# Shaping a nanobody against an SRPBCC domain

The target is an SRPBCC domain-containing protein from Bacteroidota, possibly one domain of a larger chain. The binding site spans a helical stretch and neighboring strands rich in aromatic side chains.

Target sequence: MKEQYELEFVLPVSPKLLYQLISTEEGLSKWFADRVNIQKDNLTFVWSKENFEAKILAQKECKFFKYAWLEDIESNNNYFVEFSISSNQNDNSTILKITDFTDPHERNENIMLWNSNIDQLKRAMGING

Starting nanobody: QVQLQESGGGLVQAGGSLRLSCAASGSISSRMLMGWYRQAPGKEREFVAGILGNGGTAYADSVKGRFTISRDNDTVYLQMNSLKPEDTAVYYCAAKVMIPGRSSGSVKYWGQGTQVTVSS

Predicted structure:
Amino acid sequence: MKEQYELEFVLPVSPKLLYQLISTEEGLSKWFADRVNIQKDNLTFVWSKENFEAKILAQKECKFFKYAWLEDIESNNNYFVEFSISSNQNDNSTILKITDFTDPHERNENIMLWNSNIDQLKRAMGING
Amino acid sequence: QVQLQESGGGLVQAGGSLRLSCAASGSISSRMLMGWYRQAPGKEREFVAGILGNGGTAYADSVKGRFTISRDNDTVYLQMNSLKPEDTAVYYCAAKVMIPGRSSGSVKYWGQGTQVTVSS
């Protein structure tokens, strides 16, 4: 049984730029996957020449992008990944919140993977990772 | 395919140190997490430490601050300091593909294991 967890990252970029990087084929291909294909609500992510299928569950410009792996949907599980964007009121920085699900035994591995992917996102933005 | 070979295990007194090595033969993807799992008698195999091709690292809470994982090409090292009797286990080198936001896949390659025994 997977448990929900959240990570937060403060990024010195606009919500518009961040949204483009988390919600589009071109954007996601710069940091998240080797290649991404989006057709309506169908997502295909390519890692190491393998395809991984997902469905877009919901999105709102500059606010969030939420998807679920097709494998989880077909197994009748309610697991998802959500990228959400907010602003820090004190300094106008942008906050990326990631919501995900993990087996408890793999929590630290999954956190390490997200940190590694956020370093790639920072490089795609031209920020030191 | 990929073969993993561990070395460096042995018997050490509590408070001591050991360095484990894992040599990989074959092609290792940059998306592949290489790392260490351990299994004590009567317990399930548990994650110890892992490293990605781009340098990201993760540690189990029970070893954080005492163990350090590092990588030199296709060889992964685990420096184990301040060893405790509860660290006694067979340590396995492993490689698996990690996909963000998806459950980790099965470990794709396992080593044979190397025994670490920490005496009090």

Numbering runs sequentially along each chain, with no antibody scheme, and substitutions always refer to the nanobody. All structures and binding changes here are computed, and none has been confirmed by measurement.

At the start, the nanobody's CDR3 loop reaches target Phe32, Trp47, Phe52, Trp69 and Trp114. CDR2 and the framework lie along the helix, around target Glu109 and Met112.

## 1. Ser29Arg/Thr57Asn/Tyr59Arg/Ser103Asp

After these substitutions, is the nanobody expected to bind more or less avidly?

Prediction: Much less avidly, it seems. Ser29 had hydrogen-bonded to target Ser48, and Tyr59's backbone to target Asn108, while the other two positions only grazed the surface. The variant has no reliable pose, so the cause is unclear.

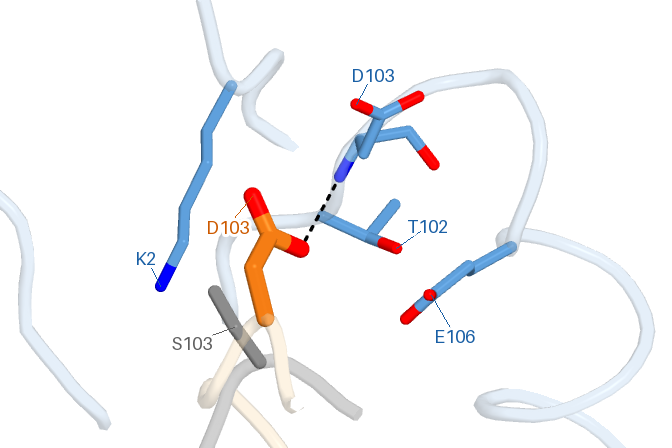
Ser103Asp near target Lys2, Asp103 and Glu106, with the old side chain gray, the new one orange and target residues blue. Throughout, dashed lines are the polar contacts of just the one model drawn; a bond that most other predictions lack is treated as absent in the text.

## 2. Ala58Tyr

What happens to modelled binding in this variant?

Prediction: It likely goes down. Ala58, in CDR2, rests against target Met112. No dependable pose emerges with tyrosine, whose ring may be too large for a spot so close to the helix.

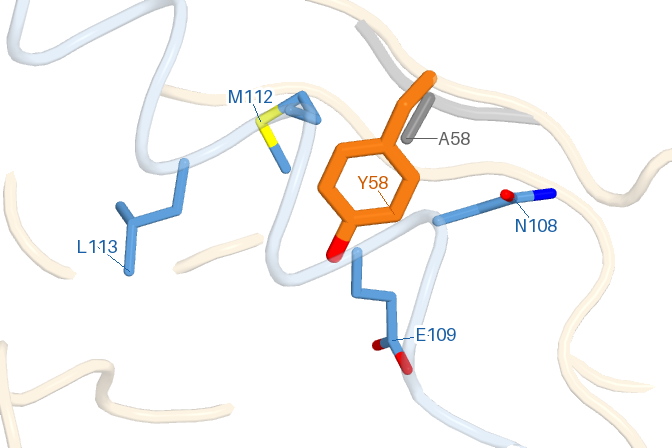
Ala58Tyr overlaid on the earlier pose, by target Asn108, Glu109, Met112 and Leu113.

## 3. Leu52Phe/Ser103Tyr

Does this pair reduce predicted affinity?

Prediction: Yes, affinity seems to decrease sharply. Leu52 had packed against target Met112, and Ser103 brushed target Lys2. Either new ring could crowd the interface, but the pose is too uncertain to tell.

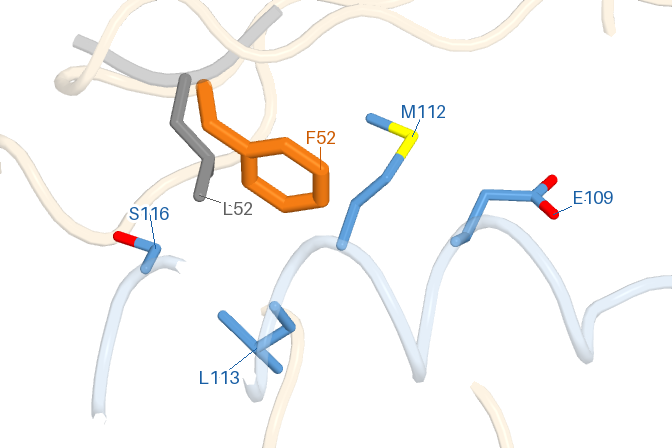
Leu52Phe near target Glu109, Met112, Leu113 and Ser116.

## 4. Lys96Tyr

With tyrosine here, does the modelled nanobody bind more or less avidly?

Prediction: Less avidly, it seems. Lys96, in CDR3, forms salt bridges with target Glu106 and Glu109. Neutral tyrosine only skims Glu109, and nanobody Leu33 loses its packing there too. The missing charge pairing probably explains the drop.

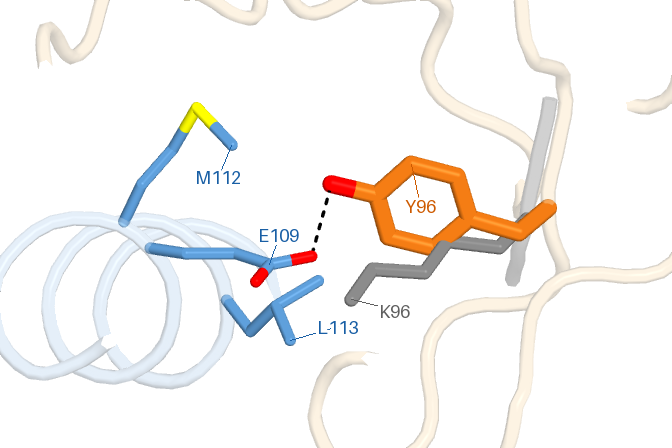
Lys96Tyr by target Glu109, Met112 and Leu113, with the old binder overlaid on the new pose.

## 5. Gly101Phe

What happens to computed binding with this substitution?

Prediction: It likely goes far down. Gly101, in CDR3, hydrogen-bonds through its backbone to target Trp69. Phenylalanine yields no trustworthy pose, perhaps because the loop needs glycine's small size or flexibility.

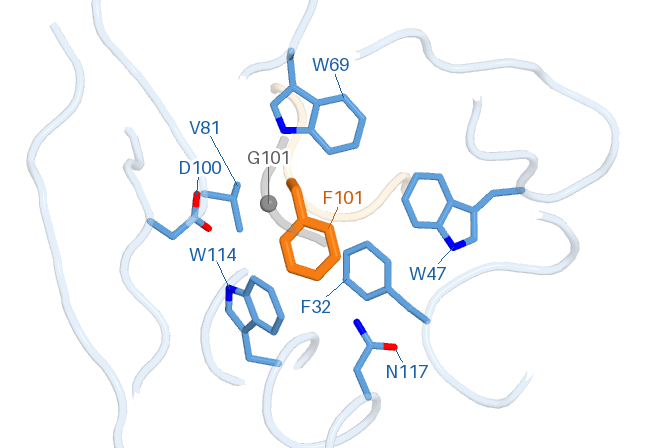
Gly101Phe among target Phe32, Trp47, Trp69, Asp100 and Trp114.

## 6. Asn54His/Tyr59Gln/Gly101Arg/Arg102Leu

Is this combination expected to reduce affinity?

Prediction: Yes, affinity seems to decrease. The first three positions had hydrogen-bonded to target Ser116, Asn108 and Trp69, respectively. Arg102 lay against target Phe52 and Trp69 and paired with Glu71. With the new pose unresolved, no single substitution can be blamed, and the starting design remains the best so far.

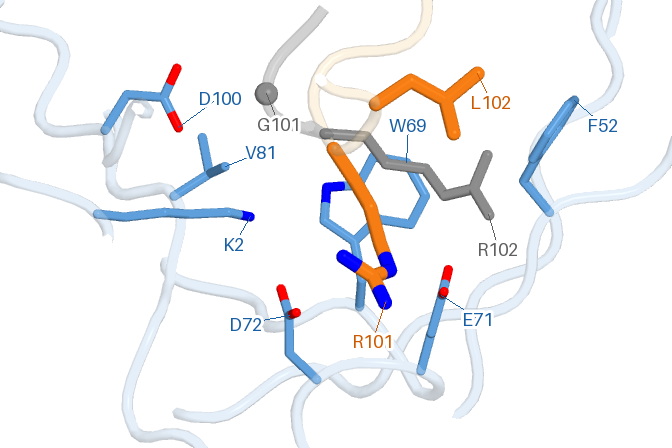
Gly101Arg/Arg102Leu overlaid on the earlier pose, near target Phe52, Trp69, Glu71 and Asp100.

## 7. Val97Leu/Ile99Val

After these CDR3 substitutions, is predicted binding more or less avid?

Prediction: More avid, it seems. Val97 had no consistent contact, whereas the longer leucine reaches target Phe52. Val99 keeps isoleucine's packing against target Trp47, Phe52 and Trp69, though nanobody Leu33 eases off target Met112. Wider coverage of the aromatic patch may help, and both substitutions carry forward.

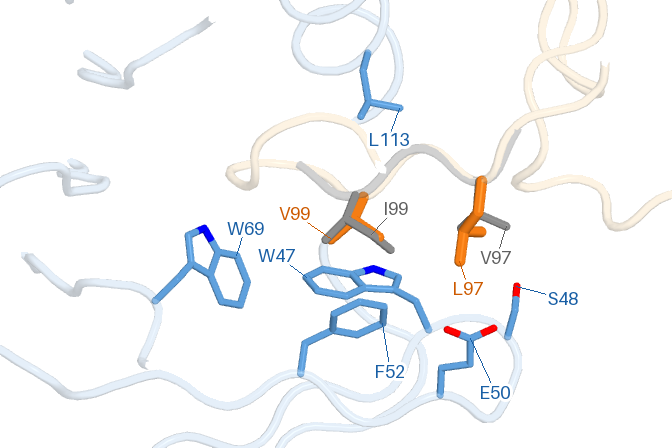
Val97Leu/Ile99Val against target Trp47, Phe52 and Trp69.

## 8. Ser29Asp/Leu33Thr/Gly56Asn/Ser104Tyr

What happens to modelled binding in this variant?

Prediction: It likely goes up. Asp29 preserves the hydrogen bond to target Ser48, and Thr33, like leucine, only brushes the helix. Asn56 packs against target Met112, which glycine hardly reached, and nanobody Leu97 adds target Glu50.

There are losses too. Tyr104 gives up serine's hydrogen bond to target Glu106, and the nanobody's Arg31, Asn54 and Met98 each shed a contact. This mixed picture does not clearly explain the gain, but all four substitutions are kept.

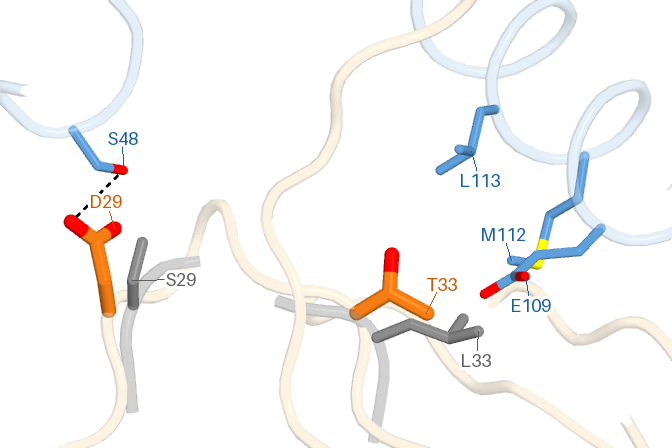
Ser29Asp/Leu33Thr near target Ser48, Glu109, Met112 and Leu113.

## 9. Gly50Asn/Pro100Ile

Does this pair reduce computed affinity?

Prediction: Yes, affinity seems to decrease. Asn50, in CDR2, gains a hydrogen bond to target Glu109. Ile100 keeps proline's packing against target Phe32, Leu113 and Trp114 and adds Asn117. These contacts do not account for the decline, though proline's rigidity may help shape CDR3.

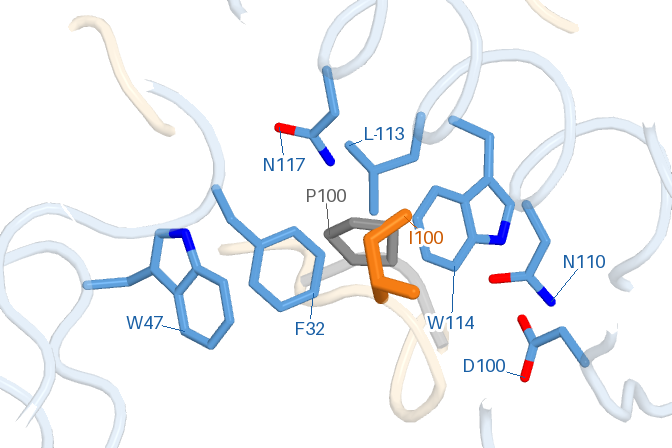
Pro100Ile among target Phe32, Leu113, Trp114 and Asn117.

## 10. Gly50Glu/Thr57Asp/Leu97Val/Pro100Leu

After these substitutions, should we expect more or less avid binding?

Prediction: Much less avid, it seems, with no reliable pose. Two acids replace residues that skimmed target Met112, close to negatively charged Glu109. The variant also shortens Leu97, which packed against target Glu50 and Phe52, and removes Pro100 from its hydrophobic pocket. Any of these could contribute.

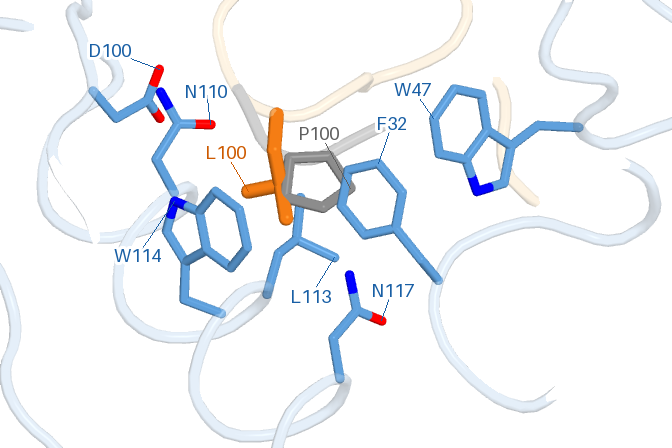
Pro100Leu near target Phe32, Trp47, Leu113 and Trp114.

## 11. Arg31Pro/Val99Tyr/Ser103Gly

What happens to modelled binding with this trio?

Prediction: It likely falls steeply. In CDR1, Pro31 touches target Ser48 but cannot replace arginine's salt bridge to target Asp34. Tyr99 loses valine's contact with target Trp69, and Gly103 loses serine's hydrogen bond to target Lys2. Nanobody Leu97 and Pro100 also lose packing, suggesting a poorer CDR3 fit.

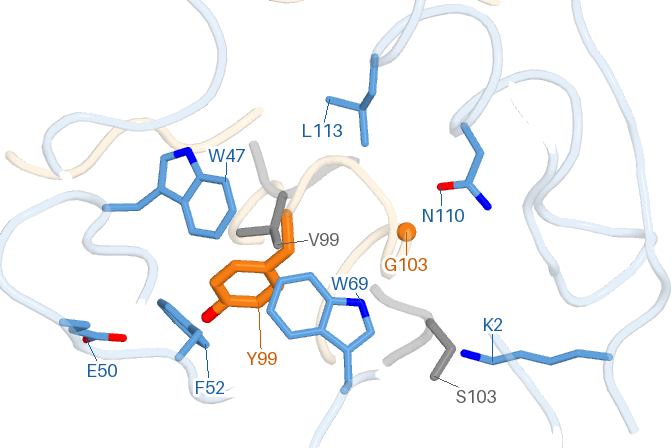
Val99Tyr/Ser103Gly near target Lys2, Trp47, Phe52 and Trp69.

## 12. Arg31Ala/Leu97Thr/Gly101Leu

Does this combination reduce predicted affinity?

Prediction: Yes, affinity seems to decrease greatly. Ala31 forfeits the salt bridge to target Asp34, Thr97 trades target Glu50 and Phe52 for Trp47, and Leu101 merely grazes target Asn110. Nanobody Met98 and Val99 lose target Leu113 and Trp69, respectively, so CDR3 appears to have shifted.

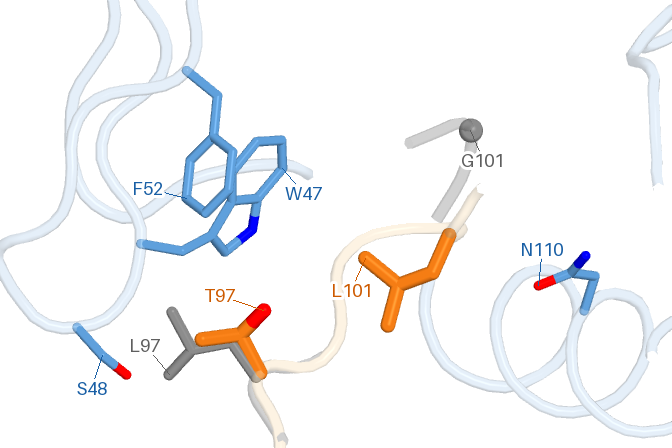
Leu97Thr/Gly101Leu near target Trp47, Phe52 and Asn110, with the old binder overlaid on the new pose.

## 13. Met98Leu

With leucine here, does the modelled nanobody bind more or less avidly?

Prediction: Less avidly, it seems. Leucine keeps methionine's contact with target Leu113 and adds Glu109, while neighboring Leu97 swaps target Glu50 for Ser48. The contacts offer no clear explanation, but flexible, unbranched methionine may fit the helix more comfortably.

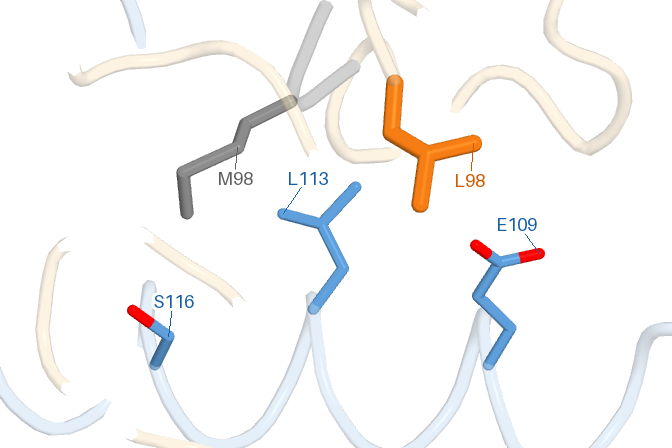
Met98Leu beside target Glu109, Leu113 and Ser116.

## 14. Tyr59Asp/Gly101Ser

What happens to computed binding in this variant?

Prediction: It likely goes down. Asp59 retains the backbone bond to target Asn108. Where glycine had been only brushing target Asp100, Ser101 hydrogen-bonds to target Lys2, Trp69, Asp100 and Asn110. The extra bonds leave the drop unexplained, although every variant replacing Gly101 has fared worse.

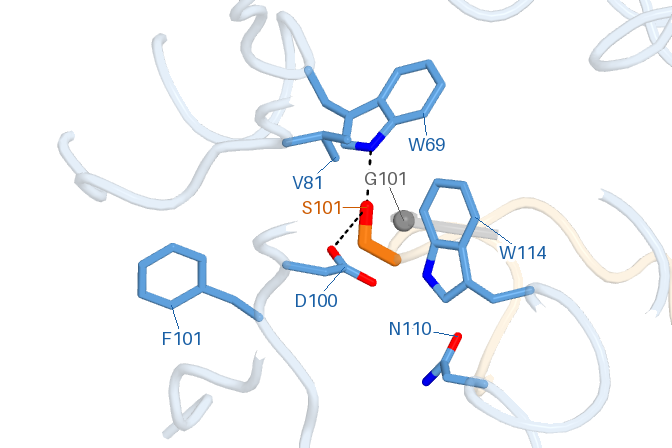
Gly101Ser among target Trp69, Asp100, Asn110 and Trp114.

## 15. Arg102Tyr/Ser103Gly

Is this pair expected to reduce affinity?

Prediction: No, affinity seems to increase. Tyr102 keeps arginine's packing against target Phe52 and Trp69 and replaces the salt bridge to Glu71 with a hydrogen bond. A ring with a polar tip plausibly suits this aromatic patch with its acidic edge.

Gly103 loses the bond to target Lys2, and nanobody Lys96 lets go of target Glu109. Meanwhile, nanobody Leu52, Asn54 and Leu97 gain contacts with target Leu113, Ser116 and Trp47, respectively. Both substitutions join the best design so far.

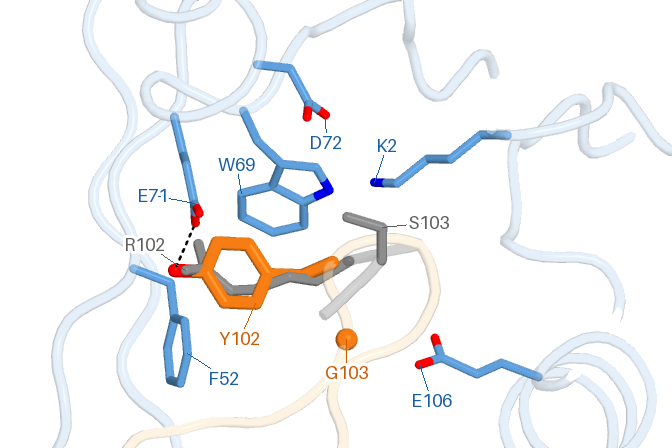
Arg102Tyr/Ser103Gly near target Lys2, Phe52, Trp69 and Glu71.

## 16. Asn54Asp

After this CDR2 substitution, is predicted binding more or less avid?

Prediction: More avid, it seems. Aspartate keeps the hydrogen bond to target Ser116, but sits near like-charged target Asp119, and nanobody Asn56 loses target Met112. The contacts alone do not explain the gain, though a charged acceptor may strengthen that bond. Asp54 is kept.

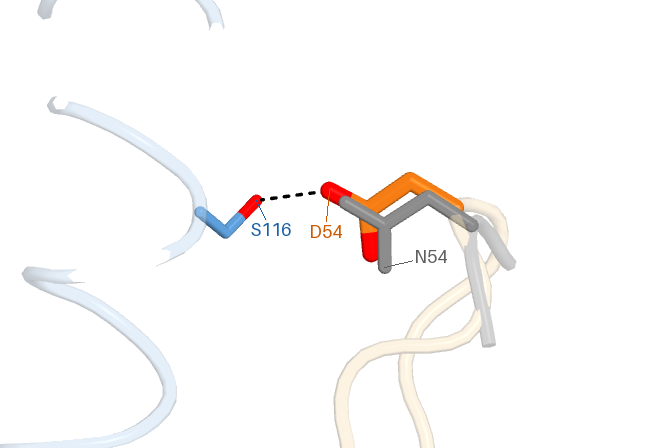
Asn54Asp beside target Ser116.

## 17. Gly53Ser/Asn56Phe/Val107Leu

What happens to modelled binding in this variant?

Prediction: It likely goes up. Asn56 had packed against target Ser116, while phenylalanine spreads across Asn115, Ser116 and Asp119. Ser53, like glycine, makes no lasting contact, and Leu107 only skims target Ser48 and Glu50. Nanobody Asp54 is also no longer close to target Asp119. Broader helix coverage and less repulsion may both contribute, and all three substitutions are kept.

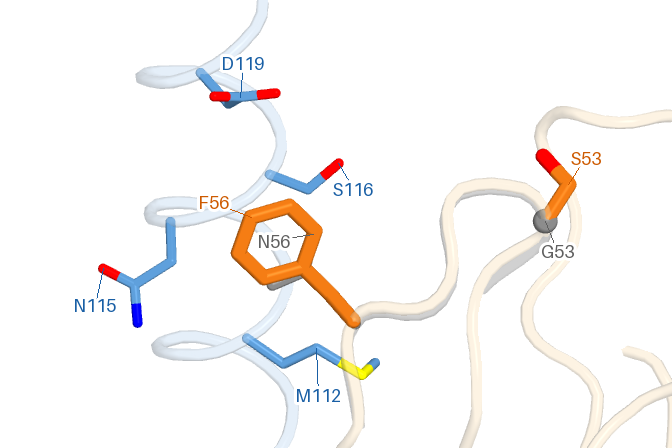
Gly53Ser/Asn56Phe near target Met112, Asn115, Ser116 and Asp119.

## What this target wants

The best design overall is variant 17, which combines the substitutions from variants 7, 8, 15, 16 and 17. It has a confidently modelled interface and is predicted to bind far better than the start.

Final nanobody: QVQLQESGGGLVQAGGSLRLSCAASGSIDSRMTMGWYRQAPGKEREFVAGILSDGFTAYADSVKGRFTISRDNDTVYLQMNSLKPEDTAVYYCAAKLMVPGYGYGSLKYWGQGTQVTVSS

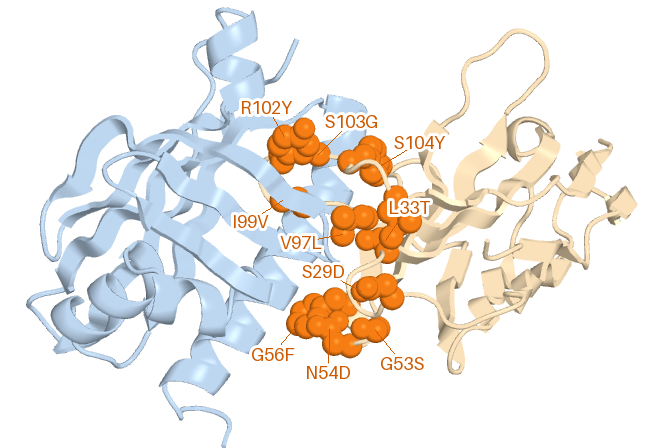
The final complex, with the target pale blue, the nanobody pale orange and side chains that differ from the start as orange spheres.

The predictions favor a CDR3 fitted closely to the target's aromatic patch. Modest aliphatic side chains, Leu97 and Val99, cover target Trp47 and Phe52, while Tyr102 packs against target Trp69 and bonds to Glu71. Flexible Met98 lies on the helix, Pro100 nestles among target Phe32, Leu113 and Trp114, and Gly101 bonds through its backbone.

Along the helix, the predictions favor Leu52 and small Ala58 against target Met112, an acceptor at nanobody position 54 for target Ser116, and a ring at position 56. Framework Tyr37, Phe47 and Asp61 hold target Glu109 and Asn108, and CDR1's Arg31 supplies a positive partner for target Asp34.

They argue against bulky rings at nanobody positions 58 and 101, leucine at 98, and tyrosine in place of Lys96, although that lysine's salt bridges fade by the end. Replacing Arg31 or Pro100 also looks risky, though neither was changed alone. Extra contacts by themselves do not guarantee better predicted binding.